# Designing a nanobody against a PadR family regulator

The target is a DNA-binding PadR family transcriptional regulator from Catenuloplanes.

Target sequence: MNPIRVTPVVADVLAVFLRDPAAERYGLDLIRGSGHAGGTVYPILFRLRAGGWAEARWEDAGDRPARRRYRLTGDGIRTAVGGVA

Starting nanobody, numbered sequentially rather than by an antibody scheme: QVQLQESGGGTVQPGGSLKLSCSAAPERTFRINAMGWFRQAPGQEREFVAGINLFNGNTYYADSVKGRFTISRDNAMNAVYLQMNSVKAEDTAVYYCAAQAVGIRIRDEEFYKYWGQGTQVTVSS

Structure prediction before any mutation:
């Protein structure tokens, strides 16, 4: 799988994670923090996960759809701060 | 939001030296992982001059300034400097300090979200 291309919009989403990389985020947190709509942010999250730069955990599995909590992987953090090529 | 403050611009003779300074004051928990200098001469597109990744300290230079300009940072704060040595007439421009939250694409203007007002550097006899 090809690495995700980091555009300025992707960088905006990464910036939200970098405020506190240990914190897990809901998609709505990333929408609010990046300034981009869900139609932009969710495809980015999908590509970050597909590339191994982000991971998600399911919160609940009750009667309503579970929400995913997202965080950057170690590779994702290193790439976002420019630590690896 | 990040506020950037440039200083140090002015007039310098060819072959001379000048040092530009830029400080960044983040308003919230917003982190800055790279800072850079760009310049724009009249009638020209703004161009990258020098940049630094604040996480790892790596520096980047446009080919036109390599060996003459040095970017450095203040260890105690979000501040960077551009030491301009052996200046030439073609270095005349407005110099802009810029910052970005990520530490990648250091040369790419589009990744810099925070910009100063610019400081004039004029190289003249």
């Amino acid at each position: 799988m090809n690495p995700i291309r980091v555009t300025p919009v992707v960088a905006d989403v990464l910036a939200v994670f970098l405020r506190d990389p240990a914190a897990e985020r809901y998609g709505l947190d990333l929408i609010r923090g990046s300034g981009h709509a869900g139609g932009t942010v969710y495809p980015i999250l999908f590509r970050l996960r597909a590339g191994g730069w982000a991971e998600a955990r399911w919160e609940d599995a009750g009667d309503r759809p579970a929400r995913r909590r997202y965080r950057l992987t170690g590779d994702g953090i290193r790439t976002a701060v420019g630590g690896v090529a | 939001q990040v506020q950037l403050q440039e200083s140090g611009g002015g007039t310098v003779q060819p072959g001379g030296s000048l040092k530009l300074s830029c400080s960044a004051a983040p308003e919230r928990t917003f982190r800055i992982n790279a800072m850079g200098w760009f310049r724009q001469a009249p009638g020209q597109e703004r161009e990258f001059v020098a940049g630094i990744n604040l996480f790892n300290g790596n520096t980047y230079y446009a080919d036109s300034v390599k060996g003459r300009f040095t970017i450095s940072r203040d260890n105690a704060m979000n501040a960077v400097y551009l030491q301009m040595n052996s200046v030439k007439a073609e270095d005349t421009a407005v110099y802009y300090c810029a910052a970005q939250a990520v530490g990648i694409r250091i040369r790419d203007e589009e990744f810099y979200k925070y910009w100063g007002q610019g400081t004039q550097v004029t190289v003249s006899s």

All structures and binding effects here are model predictions, and experiments might show something different.

## Design 1: A101E and G103W

Q: In the binder's CDR3, A101 rests against target A15, and G103 forms a backbone-to-backbone hydrogen bond with target A80. Is the A101E/G103W variant predicted to out-bind the starting nanobody?

A: No, it falls far short, and the model finds no reliable binding arrangement. Both mutations put larger side chains where the chains approach closely, so crowding is plausible, though either could be responsible.

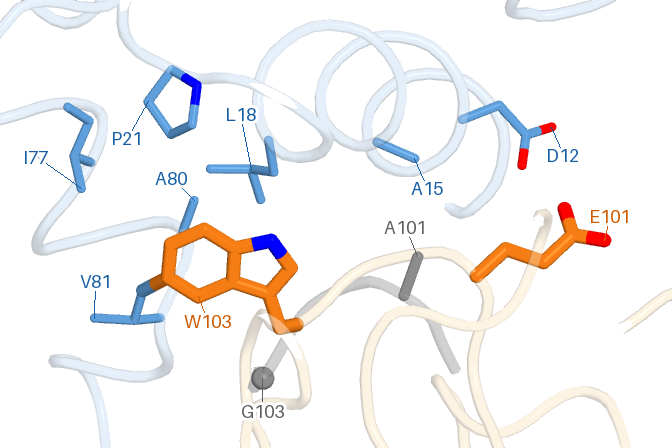
G103W and A101E near target residues including A15, L18, A80 and V81, with old side chains gray, new ones orange and target residues blue. Here and below, any dashes link polar atoms that lie close in one sampled model; the description keeps to bonds found in a majority of the models.

## Design 2: E110S and K113I

Q: Also in CDR3, E110 grazes target P8, while K113 forms a salt bridge with target D12. Do E110S and K113I leave predicted binding better or worse than in the current lead, still the starting nanobody?

A: Much worse, with no dependable placement on the target. Isoleucine cannot pair with the negative charge of D12, which is a likely cost, but E110S may also contribute.

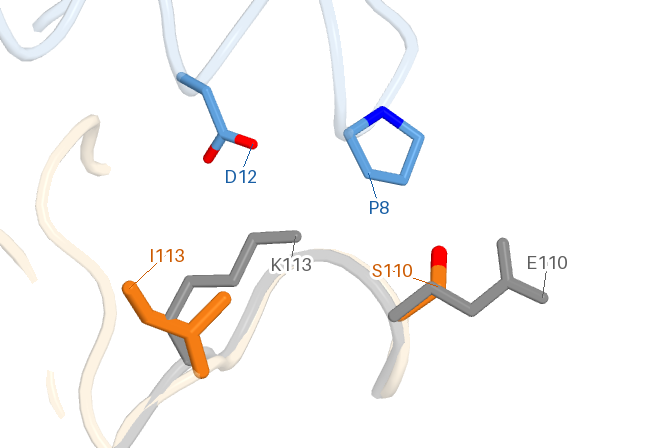
K113I and E110S near target P8 and D12, with the variant superimposed on the earlier design's pose.

## Design 3: T29D and I104L

Q: T29 in CDR1 only brushes target R19, and I104 in CDR3 packs against target V6 and A80. Do T29D and I104L hurt predicted binding?

A: No, they help, and this design becomes the current lead. D29 still only brushes R19, and L104 meets the same two residues, so the contacts do not explain the gain. Aspartate may be weakly attracted to the arginine, or leucine may fit more comfortably.

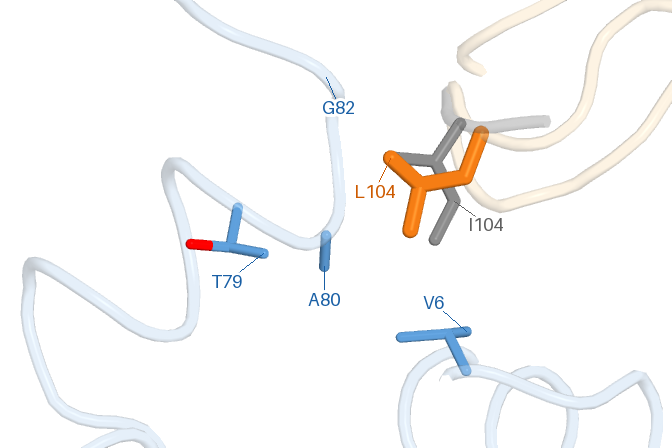
I104L beside target V6, T79, A80 and G82.

## Design 4: R31Y and N33G

Q: In CDR1, R31 lightly touches target L18 and R19, and N33 lies against target V81. Should R31Y/N33G be considered a gain-of-binding variant?

A: No, it is predicted to lose a great deal of binding. Y31 now packs against L18, but G33 has no lasting contact with the target. Removing the side chain at 33 may leave a gap beside V81 or loosen the loop, although the tyrosine could share the blame.

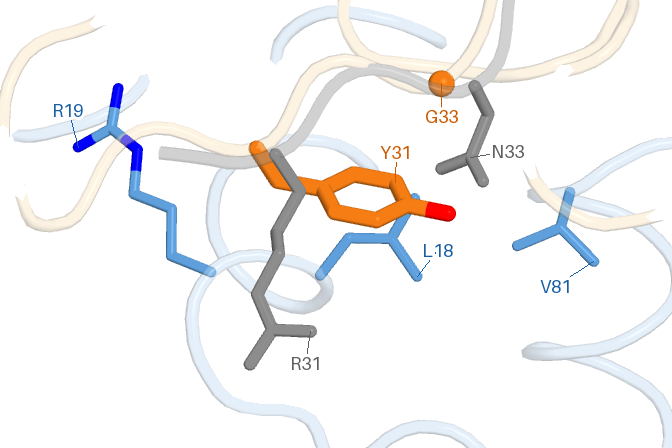
R31Y and N33G with target L18, R19 and V81.

## Design 5: G103L

Q: The binder's G103 hydrogen-bonds to target A80, backbone to backbone. Which word fits the predicted binding of the G103L variant: stronger or weaker?

A: Weaker, by a wide margin, and the model cannot place the binder with confidence. Leucine can make the same backbone bond in principle, so the likely trouble is its bulk, or a loop shape that only glycine adopts easily.

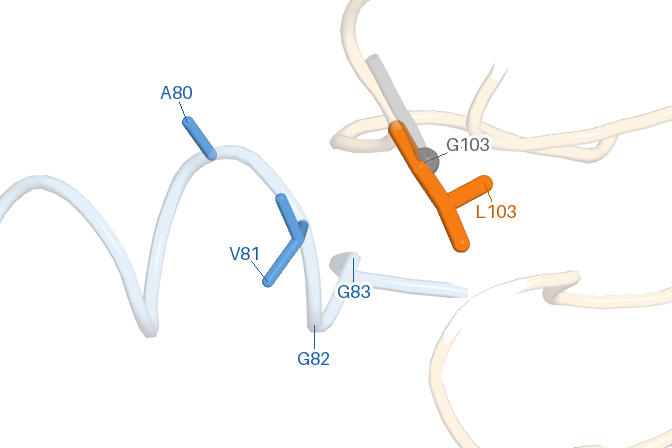
G103L next to target A80, V81, G82 and G83.

## Design 6: G103D

Q: G103D puts a shorter, charged side chain at that same backbone contact with target A80. Is this variant predicted to out-bind the current lead?

A: No, it falls far short, again without a reliable complex. A polar side chain fares as poorly as a hydrophobic one, which suggests that the problem is having a side chain here at all.

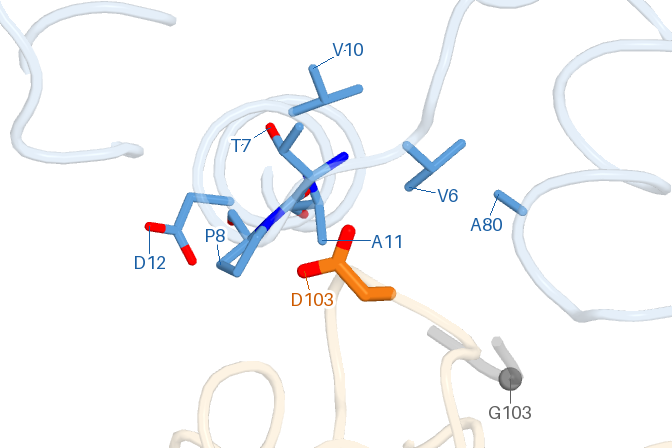
G103D near target residues including V6, A11 and A80, with the variant overlaid on the earlier design's pose.

## Design 7: F111H and K113Y

Q: F111 in CDR3 covers target V6, T7, P8 and A11, where a loop runs into a helix, and K113 pairs with target D12. Do F111H and K113Y leave predicted binding better or worse than in the current lead?

A: Far worse, and no trustworthy binding arrangement emerges. One mutation puts a smaller, more polar ring on a mostly nonpolar patch, and the other removes the charge facing D12. Either could be costly.

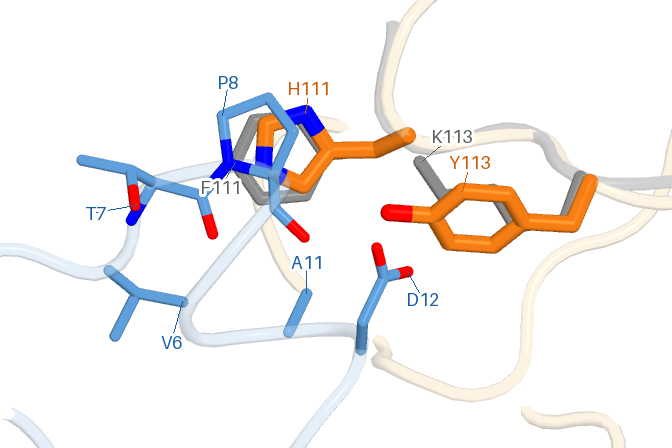
F111H and K113Y near target V6, T7, P8, A11 and D12, with the variant superimposed on the earlier design's pose.

## Design 8: N33Y

Q: The binder's N33 packs against target V81. Does N33Y hurt predicted binding?

A: No, it helps, and the current lead now carries it along with T29D and I104L. Y33 keeps the V81 contact, reaches target L18 and hydrogen-bonds to that residue's backbone. Binder V102 also gains a contact with target A15. The ring probably succeeds by spanning hydrophobic residues on two helical segments, which asparagine is too short to do.

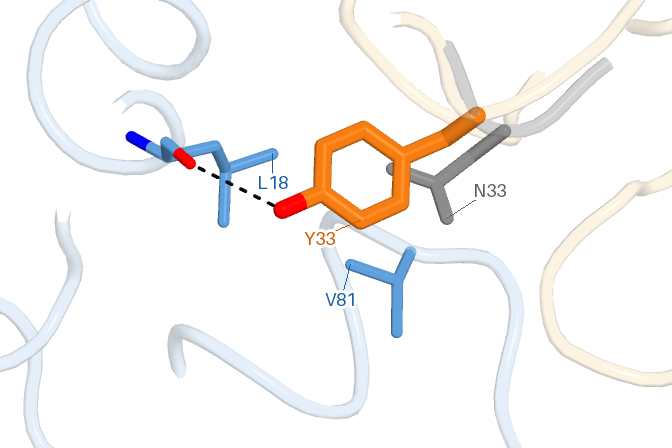
N33Y with target L18 and V81.

## Design 9: R105H and K113R

Q: R105 in CDR3 grazes target V6, and K113 makes the salt bridge to target D12. Should R105H/K113R be considered a gain-of-binding variant?

A: Yes, it gains predicted binding, and both mutations enter the current lead. H105 hydrogen-bonds to the backbone of V6, and R113 preserves the salt bridge. Binder L104 picks up target T79, while binder V102 loses target A15. The gain may come from the new hydrogen bond, from arginine's broader charged group, or both.

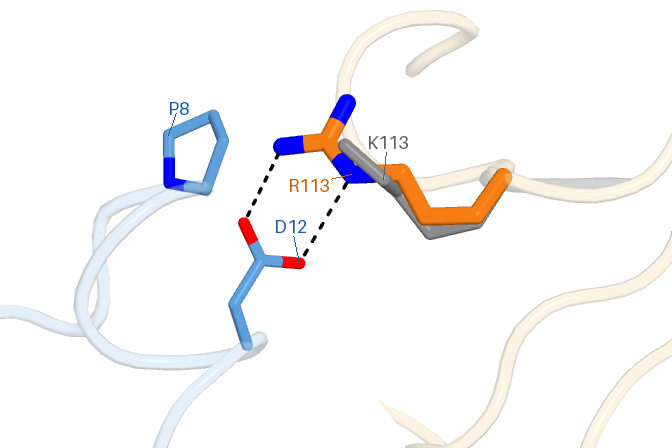
K113R beside target P8 and D12.

## Design 10: F111H

Q: The binder's F111 lies across target V6, T7, P8 and A11. With F111H as the only mutation to the current lead, is predicted binding stronger or weaker?

A: Weaker. H111 stays against T7 and P8 and hydrogen-bonds to the backbone of V6, but no longer packs against V6 or A11. Binder E110 settles against P8. The new contacts apparently do not repay the loss of phenylalanine's wider hydrophobic coverage.

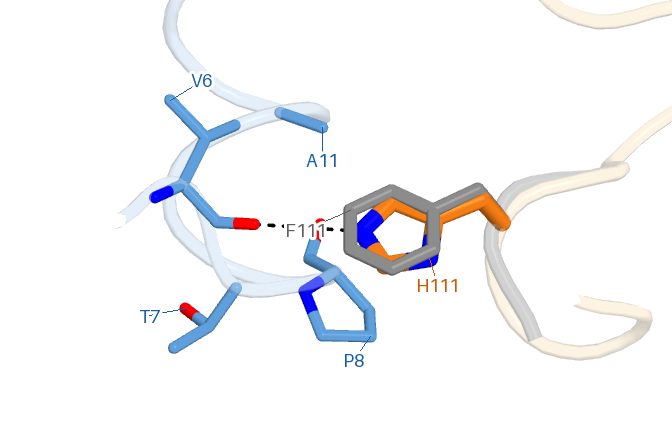
F111H with target V6, T7, P8 and A11.

## Design 11: V102A

Q: V102 in CDR3 packs against A11 on a target helix. Is the V102A variant predicted to out-bind the current lead?

A: No, it falls short. A102 loses A11 and makes only glancing contact with target L18 and A80, and binder L104 loses target T79. Valine's two extra methyl groups probably fill space between the helices and help seat the loop.

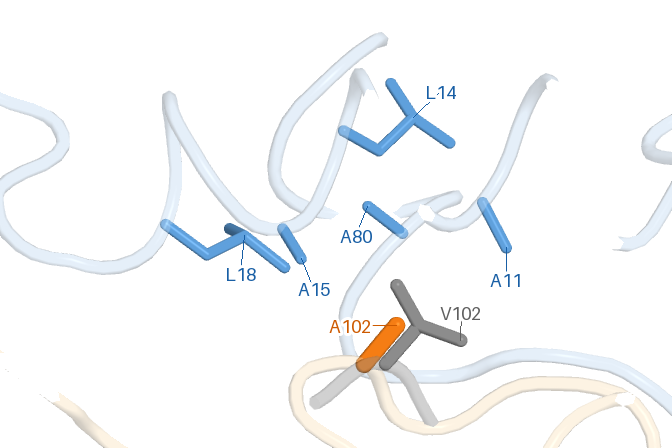
V102A among target A11, L14, A15, L18 and A80.

## Design 12: F55G and H105S

Q: F55 in CDR2 rests on target V81, and H105 in CDR3 hydrogen-bonds to the backbone of target V6. Do F55G and H105S leave predicted binding better or worse than in the current lead?

A: Worse. Neither G55 nor S105 keeps a persistent target contact, and binder R31 loses the packing it has against target R19 in the current lead. Both new residues seem too small to reach their former partners, but their separate costs are unknown.

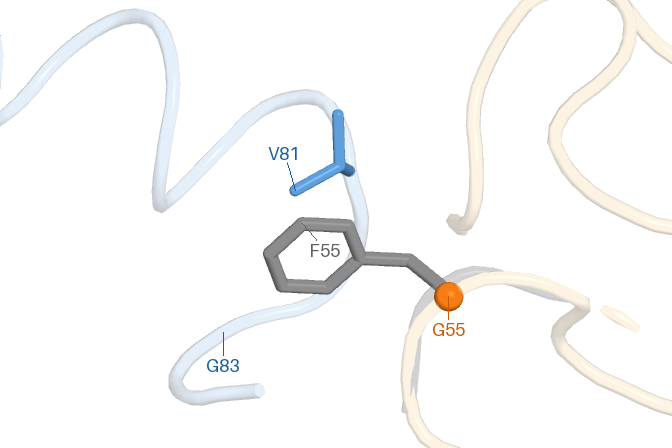
F55G near target V81 and G83.

## Design 13: D29T and G103I

Q: The binder's D29 sits at the fringe of target R19, and G103 makes the backbone bond with target A80. Do D29T and G103I hurt predicted binding?

A: Yes, severely, and the model settles on no convincing complex. D29T restores the starting residue, which is compatible with a modelled interface. G103I is the likelier cause, given designs 5 and 6, though it is not tested alone.

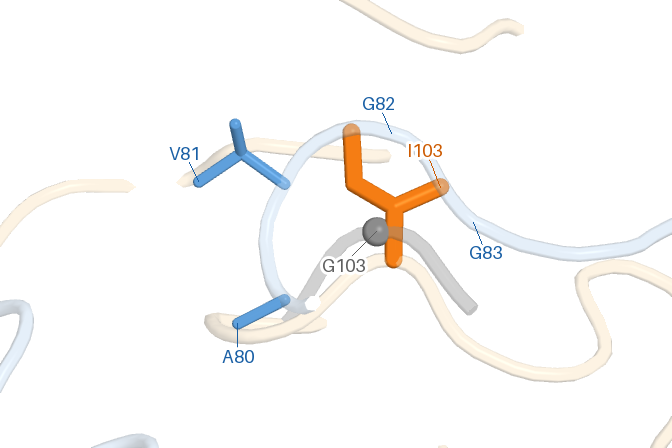
G103I beside target A80, V81, G82 and G83.

## Design 14: A101V and E110V

Q: In CDR3, A101 packs against target A15, and E110 makes only light contact with target P8. Should A101V/E110V be considered a gain-of-binding variant?

A: No, the predicted loss is large. V101 still meets A15 and V110 packs against P8, but binder R31 loses target R19 and binder L104 loses target T79. A branched side chain at 101 may push the binder off its seat, or E110 may matter in a way its contacts do not reveal.

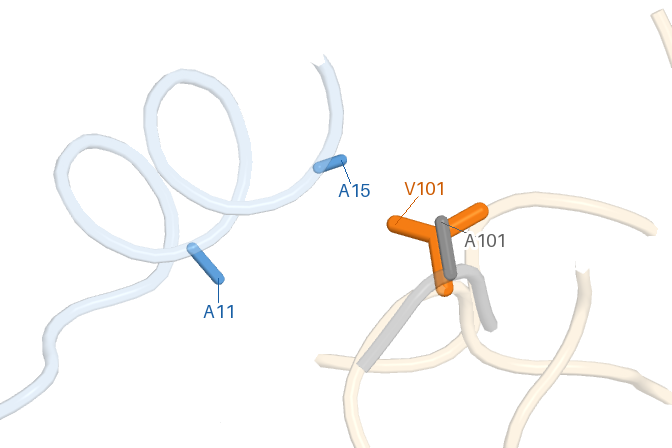
A101V with target A11 and A15.

## Design 15: N56S and F111D

Q: N56 in CDR2 hydrogen-bonds to the backbone of target G82, and F111 in CDR3 covers target V6, T7, P8 and A11. Is predicted binding stronger or weaker with N56S and F111D?

A: Much weaker, with no reliable placement of the binder. Aspartate removes the ring and brings a negative charge to a largely nonpolar patch near target D12, a plausible penalty in light of design 10. The shorter S56 might also fail to reach G82.

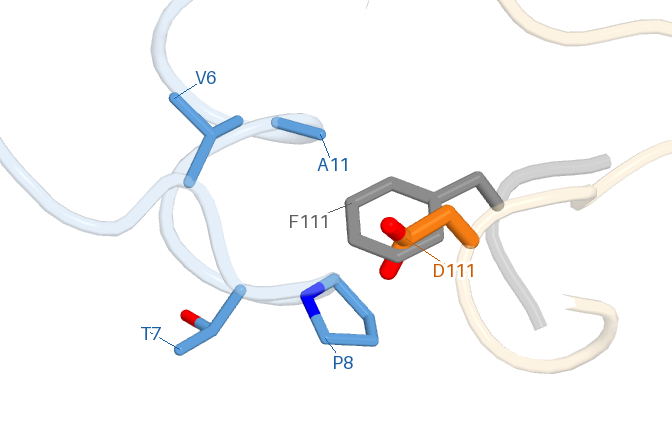
F111D near target V6, T7, P8 and A11.

## Design 16: L104I

Q: The binder's L104 packs against target V6, T79 and A80. Is the L104I variant, which restores the starting residue, predicted to out-bind the current lead?

A: No, it roughly ties, and the lead keeps leucine. I104 packs only against V6, yet the lost contacts carry no clear cost. Either hydrophobic isomer seems acceptable, which cautions against crediting leucine for the gain in design 3.

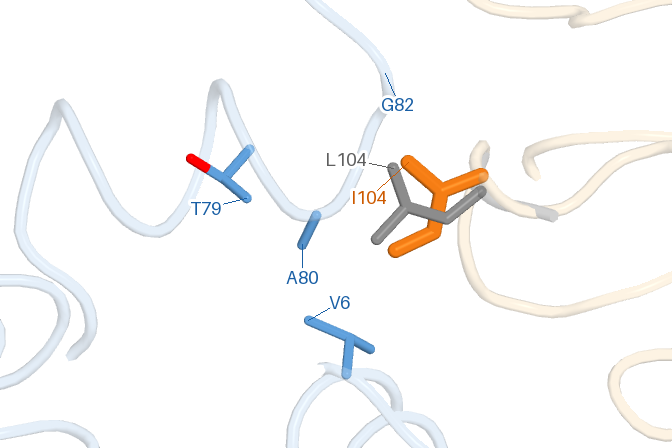
L104I beside target V6, T79, A80 and G82.

## What this target wants from a binder

The best design overall is design 9, which carries T29D, N33Y, I104L, R105H and K113R. Its interface is modelled with confidence, and its predicted binding is far better than that of the starting nanobody.

Final sequence: QVQLQESGGGTVQPGGSLKLSCSAAPERDFRIYAMGWFRQAPGQEREFVAGINLFNGNTYYADSVKGRFTISRDNAMNAVYLQMNSVKAEDTAVYYCAAQAVGLHIRDEEFYRYWGQGTQVTVSS

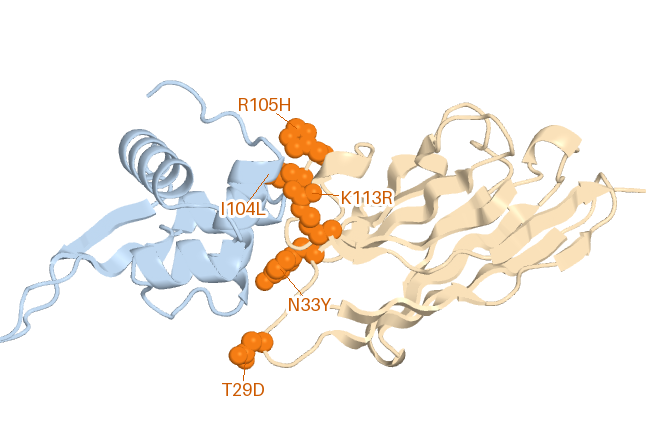
The whole final complex, with the target pale blue, the binder pale orange and side chains that differ from the start shown as orange spheres.

In CDR3, the predictions favor glycine at 103 for the backbone bond to target A80, valine at 102 against target A11, and phenylalanine at 111 across target V6, T7, P8 and A11. Position 104 accepts leucine or isoleucine against target V6. With less certainty, because these change only in pairs, they favor alanine at 101 against target A15, histidine at 105 for the backbone of target V6, and a positive charge at 113 facing target D12.

In CDR1, they favor tyrosine at 33, bridging target L18 and V81, the only mutation that improves predicted binding when tested alone. Binder F30 and R31 lie against target R19. In CDR2, the best design keeps F55 on target V81, with N53 and N56 hydrogen-bonding to the backbones of target V81 and G82, though none of the three is tested singly.

The predictions argue most clearly against adding a side chain at 103, making 111 polar or shrinking 102. Paired mutations also warn against enlarging 101, removing the charge at 113, or reducing 33 or 55 to glycine.